Scientist: The target is a bacterial threonine transporter, possibly just one domain of it.

Target sequence: MRIYNTNPEIGCRILLLLGIVKEAYSAERLGYYDYFSLHLNDLKDGYEGLHPSNPNHSSEIIIKRKTIKNAITYLISKGLLTVVYSASGFKYKNTDLADHLIELLDNTYSLEYKKCVIEVDNFFRNMKDDDIKKYVTNNIGKWVGQFEDEGD

Starting minibinder: MRRRRRRRRERRELFRTLFRVLLGLIKGFPNDDDKGKKFFKIFEKAPDDDGDPEDFIPFMDKFFDYVLRRLRRRR

Backbone model:
Amino acid sequence: MRIYNTNPEIGCRILLLLGIVKEAYSAERLGYYDYFSLHLNDLKDGYEGLHPSNPNHSSEIIIKRKTIKNAITYLISKGLLTVVYSASGFKYKNTDLADHLIELLDNTYSLEYKKCVIEVDNFFRNMKDDDIKKYVTNNIGKWVGQFEDEGD
Amino acid sequence: MRRRRRRRRERRELFRTLFRVLLGLIKGFPNDDDKGKKFFKIFEKAPDDDGDPEDFIPFMDKFFDYVLRRLRRRR
């Protein structure tokens, strides 16, 4: 795993994300939302990404799932997320402590991330988890720029 | 486009992203005790440093715990 996937950073983004959607989401849905919120231009033409594009989008999406699951565990251990049990599996939502924490995140990056989350949610809110997975699988090739680093 | 240059560039870009979030936490939280002032001083200088992000990882978790302890007291 790369040295810069820190749980506090990813955790704060997850909290901001859940603060916008105000609903419990699965780890997989959180991963897709976070990825597209950072790379909105992959979803909608004419937008700029918050993070640099990775030429190997499929590898990054897989890595993001693991780092998202690690961050979720970290947030639960800190009392910032709670588990919601459902027929479709585990989902996660913000605690009251998390709501207090995200009020501190009023910098430009956090505000822009929240704007990106709103746009991603506009795109996906009427889709179930499986529908989002199918959409990503069917479209992964068109989001890739170059495969220069693929195969490492 | 050598592997070493790409890896260094990746580190710097992720380092910037990390400190954007942490700067939000620092700015939104008063540094009015000795521990807070130490964390603020460490992270205030880091964004423009050519240093290794790994050197800051242990302090990030400790800083996050500090912020959460302060928030729990306000409840």

Colleague: All structures and binding effects here are a model's predictions, presumably reasonable, but not measurements.

Scientist: The first step is D61L, in the binder's third helix. What happens?

Colleague: It is predicted to weaken binding. D61 hydrogen-bonds to the target's Y74 and forms a salt bridge with its K78. Leucine can do neither, which probably explains why the variant has no reliable placement on the target.

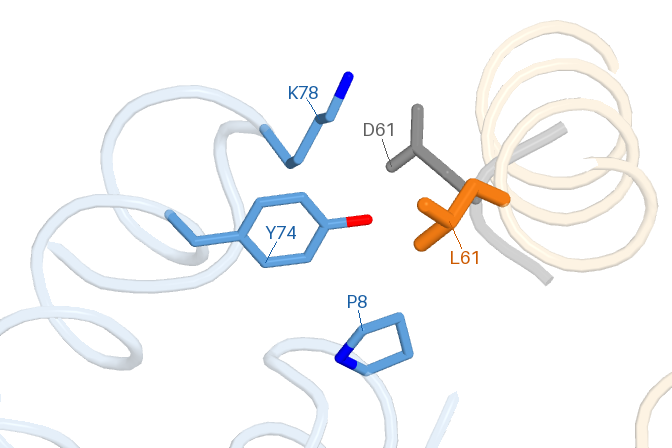
D61L near the target's P8, Y74 and K78, with the old side chain gray, the new one orange and target residues blue. Throughout, dashed lines are the polar contacts of just the one model drawn; only those that persist from model to model count as bonds in the text.

Scientist: What about V21I with G28I, both in the first helix?

Colleague: Predicted binding is about the same, so the parent sequence stays. The binder shifts, and position 21 trades the target's C12 and Y109 for L105 and N107. I28 rests against the target's L104, which glycine only grazed. The gains and losses may simply cancel.

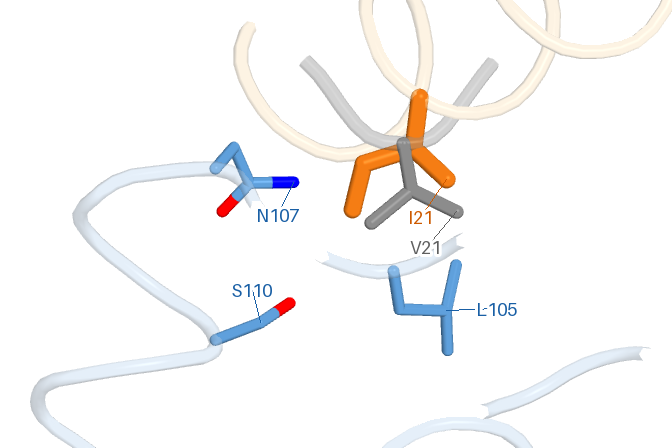
V21I with the target's L105, N107 and S110, the old binder overlaid on the new pose.

Scientist: And D65L, in the third helix?

Colleague: That variant is predicted to bind worse, and its position on the target is uncertain. D65 makes a second salt bridge to the target's K78. Leucine cannot pair with a positive charge, so the lost bridge is a likely cause.

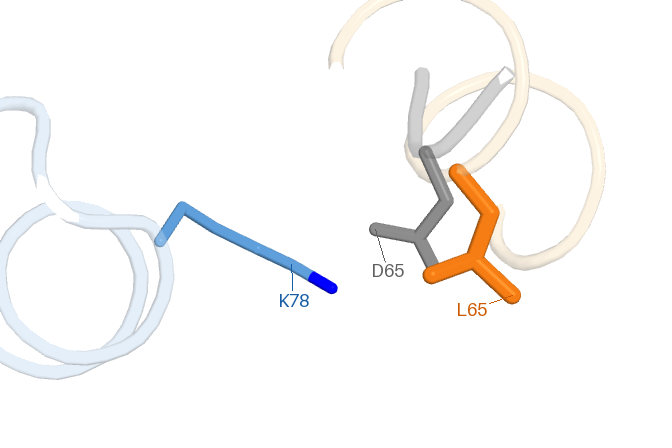
D65L beside the target's K78, with the variant overlaid on the earlier pose.

Scientist: How does L18I fare together with L71H?

Colleague: Weaker binding is predicted, with no dependable arrangement of the complex. The binder's L18 lies against the target's E9, and its L71 against L101 and L104. Isoleucine branches close to the helix backbone, while histidine brings polarity to a greasy patch. Either could be responsible.

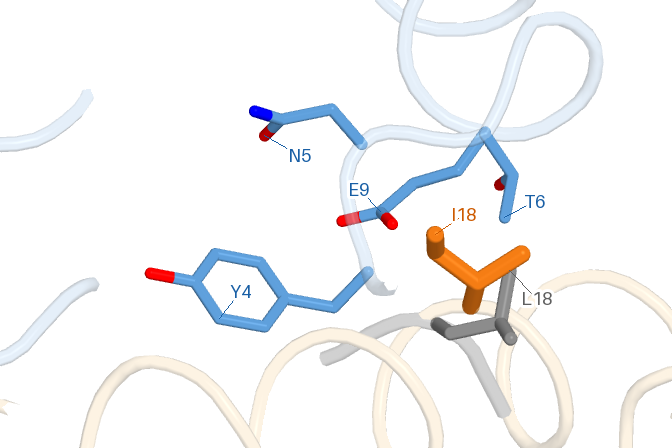
L18I near the target's Y4, N5, T6 and E9, with the variant overlaid on the earlier pose.

Scientist: What does L68W do in the third helix?

Colleague: It is predicted to bind worse. L68 nestles among the target's K78, L80 and L101. With tryptophan the binder finds no convincing fit, perhaps because the double ring is too bulky for that space.

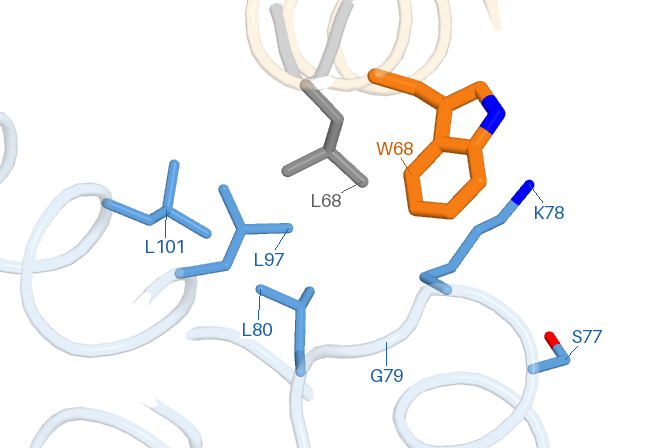
L68W among the target's S77, K78, G79, L80, L97 and L101, overlaid on the earlier pose.

Scientist: Suppose F29W, in the loop after the first helix, is combined with D61L.

Colleague: The pair is predicted to weaken binding and leaves the placement unresolved. F29 normally touches the target's L104, and D61L again removes the polar links to its Y74 and K78. Since D61L is unfavorable alone, this says little about tryptophan at 29.

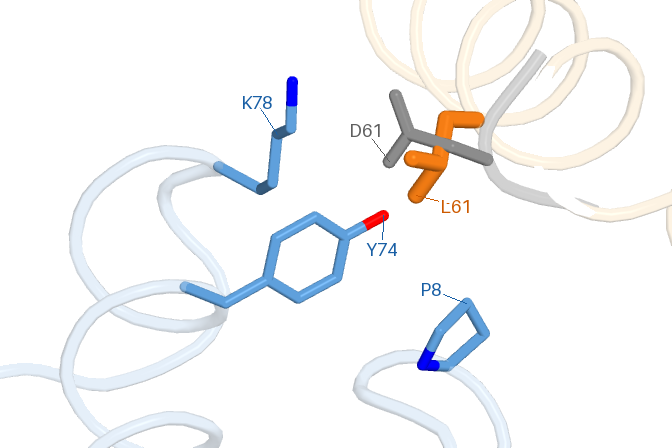
D61L with the target's P8, Y74 and K78.

Scientist: What comes of L68V?

Colleague: It is predicted to bind better and becomes the parent sequence. Valine only brushes the target's K78, L80, L97 and L101, and the binder moves. The backbone at binder R20 and V21 now hydrogen-bonds to the target's E9, and V21 reaches its L105, although T17 leaves the target's Y109 and L18 leaves E9. The smaller side chain may let the whole binder settle differently, which would also fit the tryptophan result.

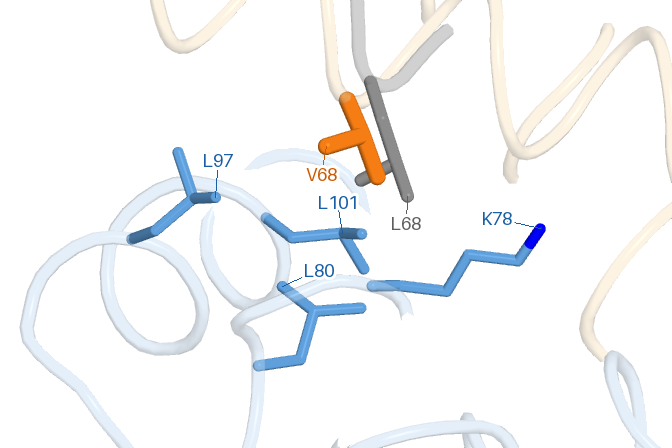
L68V with the target's K78, L80, L97 and L101.

Scientist: On that background, what about L25V and R75K?

Colleague: Together they are predicted to weaken binding greatly, leaving no trustworthy docking. L25, in the first helix, meets the target's L104 and L105, while R75, at the binder's tail, lies along the target's L97 and H100. Both replacements are shorter and might fall short of those partners, but their effects can't be separated.

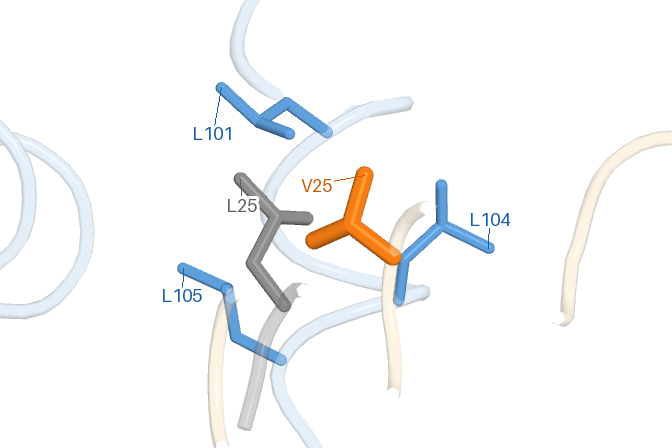
L25V facing the target's L101, L104 and L105.

Scientist: And L14F, in the first helix?

Colleague: The prediction is much worse binding. L14 contacts the target's Y4, whereas phenylalanine meets E9 and Y109 in a shifted complex. Binder R7 and R11 gain contacts, but L18 leaves the target's T6, and R20 loses both Y109 and its backbone bond to E9. The ring seems to favor a poorer arrangement, so hydrophobicity alone is apparently not enough.

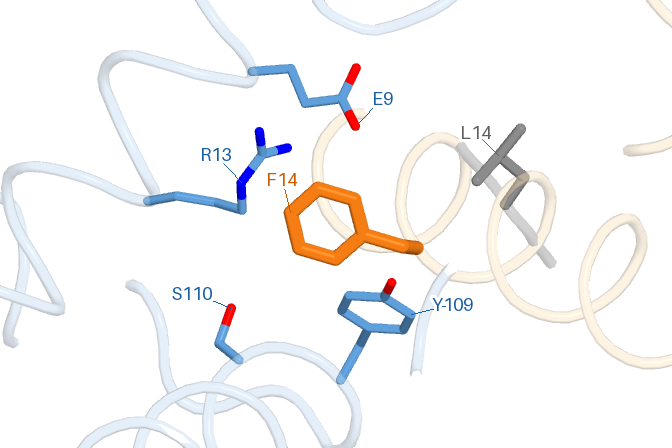
L14F with the target's E9, R13, Y109 and S110, the old binder overlaid on the new pose.

Scientist: How about F19K, in the same helix?

Colleague: It is predicted to bind far worse, with no clear binding position. F19 only skims the target's T6 and E9, so the contacts don't explain a drop that large. The ring might support the binder's own fold.

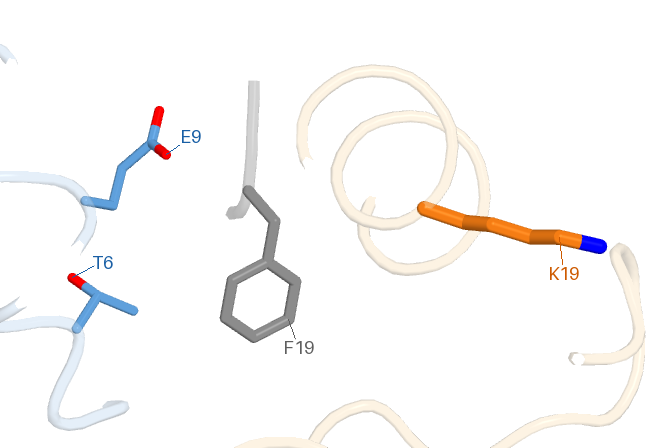
F19K near the target's T6 and E9, with the variant overlaid on the earlier pose.

Scientist: What if F19M is paired with D65E?

Colleague: Again, much weaker binding is predicted and the placement is doubtful. Methionine stays hydrophobic but lacks the ring that sits near the target's T6 and E9. Glutamate keeps the charge that pairs with the target's K78 but carries it farther out. Both look conservative, and neither can be singled out.

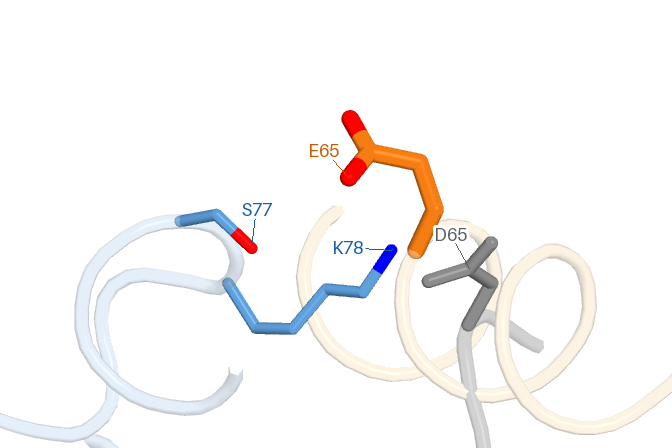
D65E beside the target's S77 and K78.

Scientist: What happens with L18A and G28K, both in the first helix?

Colleague: This variant is predicted to bind far better and takes over as the parent sequence. Where L18 touched the target's Y4 and T6, alanine sits against I3 and Y4. Binder F19 and I57 also reach the target's I3, and T17 hydrogen-bonds to its Y4. G28 had no consistent partner, but lysine lies along the target's L104 and forms a salt bridge with D106, though binder L71 loses L104.

Scientist: Which mutation matters more?

Colleague: Neither appears alone, so that is unknown. Alanine plausibly makes room for the start of the target's chain, while lysine offers a greasy stem for the leucine and a charged tip for the aspartate.

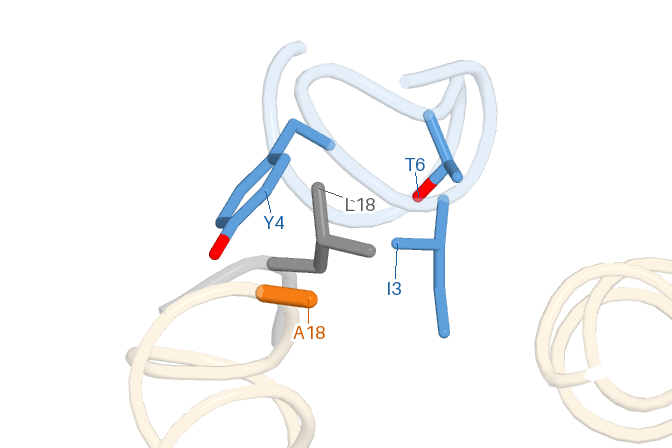
L18A with the target's I3, Y4 and T6.

Scientist: What do R20H and R72L do?

Colleague: They are predicted to weaken binding sharply. Histidine at 20 keeps the backbone bond to the target's N107 but loses the one to E9, along with contacts to H51 and Y109. Leucine at 72, in the third helix, still touches the target's L97 but cannot hydrogen-bond to the K78 backbone. Binder T17, A18 and V21 each lose a contact too, while M60 gains one. Either arginine's reach and polar tip could matter.

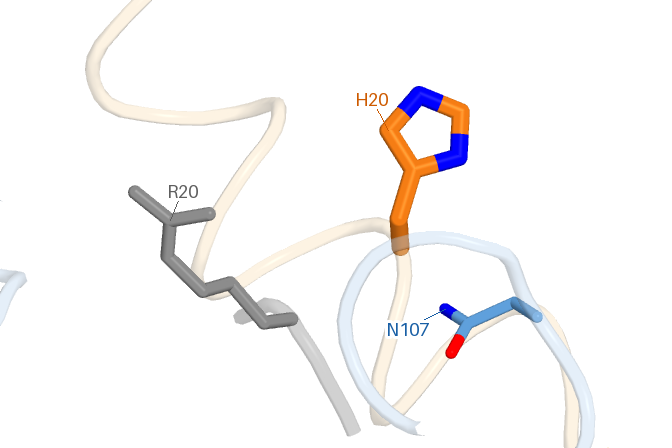
R20H with the target's N107, the old binder overlaid on the new pose.

Scientist: And V21L with its neighbor L22M?

Colleague: They are predicted to strengthen binding, and both enter the parent sequence. L21 keeps the target's E9, C12 and Y109 but gives up L105. M22 keeps the target's P8 and no longer rests against E9, although both backbone bonds to E9 survive. Binder I57 loses the target's I3. These contacts don't explain the gain, though leucine generally suits a helix better than valine.

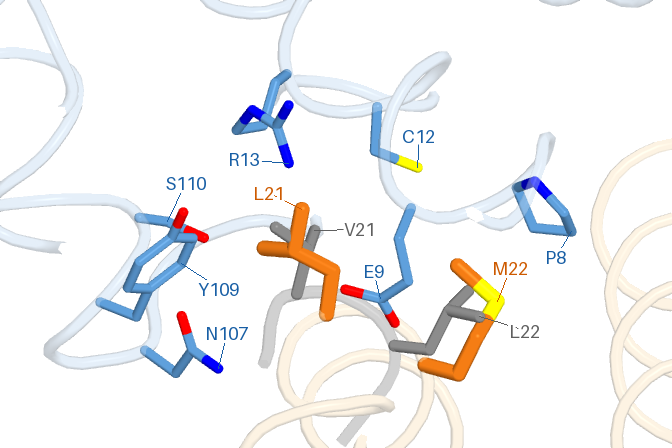
V21L and L22M among the target's P8, E9, C12, R13, N107, Y109 and S110.

Scientist: How does L14E fare?

Colleague: It is predicted to bind much worse. L14 now covers the target's I3 and Y4, while glutamate makes only glancing contact with E9 and H51. Binder A18 and F19 also come away from that hydrophobic patch, with A18 moving to the target's E9 and T17 to its Y109. Taken with L14F, this suggests that both leucine's shape and its greasiness count.

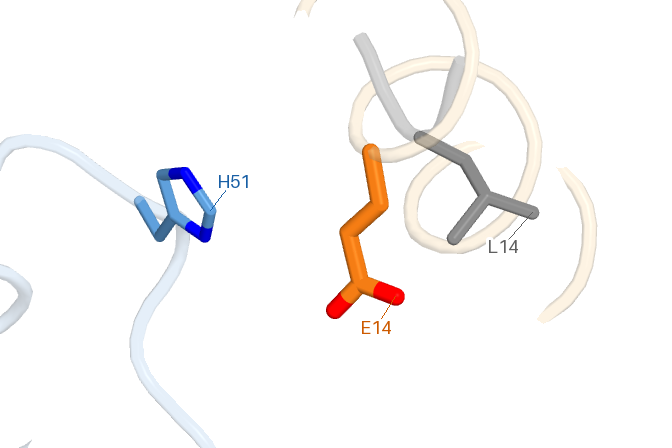
L14E near the target's H51, the old binder overlaid on the new pose.

Scientist: What about T17Q with F19K?

Colleague: Predicted binding is far weaker. Position 17 moves from the target's Y4 to H51, and position 19 swaps I3 for a faint contact with E9. Binder A18 loses the target's I3 and Y4, and new contacts from E13 and L21 apparently don't compensate. F19K is harmful alone in an earlier parent sequence, so glutamine's share is unclear.

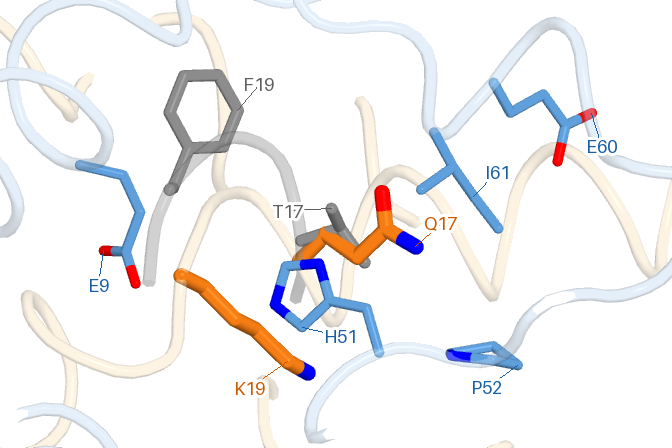
T17Q and F19K with the target's E9, H51, P52, E60 and I61, the old binder overlaid on the new pose.

Scientist: And F19K with G24A?

Colleague: That combination is also predicted to bind far worse. Alanine at 24 touches the target's N107 more fully than glycine does, and binder T17 gains the target's Y109. But K19 has no lasting partner, and A18 again loses the target's I3 and Y4. The shared lysine is the likelier cause.

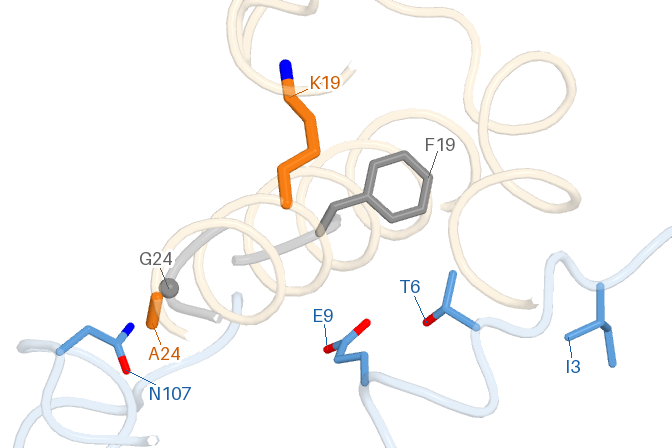
F19K and G24A with the target's I3, T6, E9 and N107.

Scientist: Which design comes out best overall?

Colleague: The one carrying L18A, V21L, L22M, G28K and L68V. It is predicted to bind far better than the start, with a confidently modelled interface.

Its sequence: MRRRRRRRRERRELFRTAFRLMLGLIKKFPNDDDKGKKFFKIFEKAPDDDGDPEDFIPFMDKFFDYVVRRLRRRR

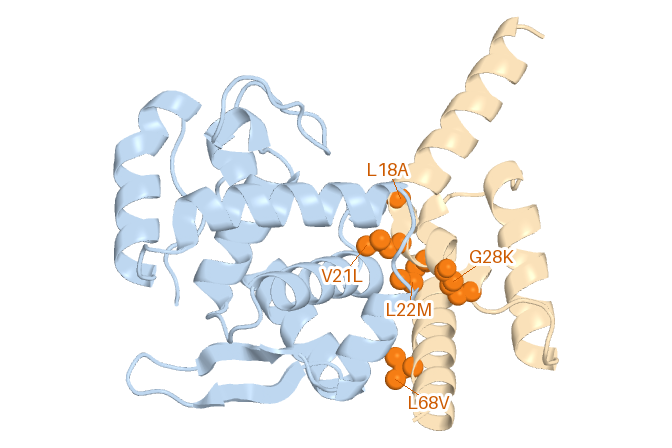
The whole final complex, with the target pale blue, the binder pale orange and side chains that differ from the start as orange spheres.

Scientist: So what does this target want from a binder?

Colleague: The predictions favor covering the target's I3 and Y4 with binder L14, T17, a small A18 and F19. Binder L21 and M22 supply hydrophobic contact around the target's P8, C12 and Y109, while their backbone bonds to its E9. Binder L25, F29, F64 and L71 cover the target's leucines at 80, 101, 104 and 105, with the smaller valine preferred at 68.

For polar contacts, they favor aspartates at binder positions 61 and 65, facing the target's Y74 and K78, and lysine at 28, facing its D106. The arginines at binder 20 and 72 look worth keeping, although their evidence, like that for 18, 21, 22, 25, 28 and 71, comes from paired mutations. The predictions argue against a bulky ring at 14 or 68, glutamate at 14, lysine at 19, and leucine in place of either aspartate.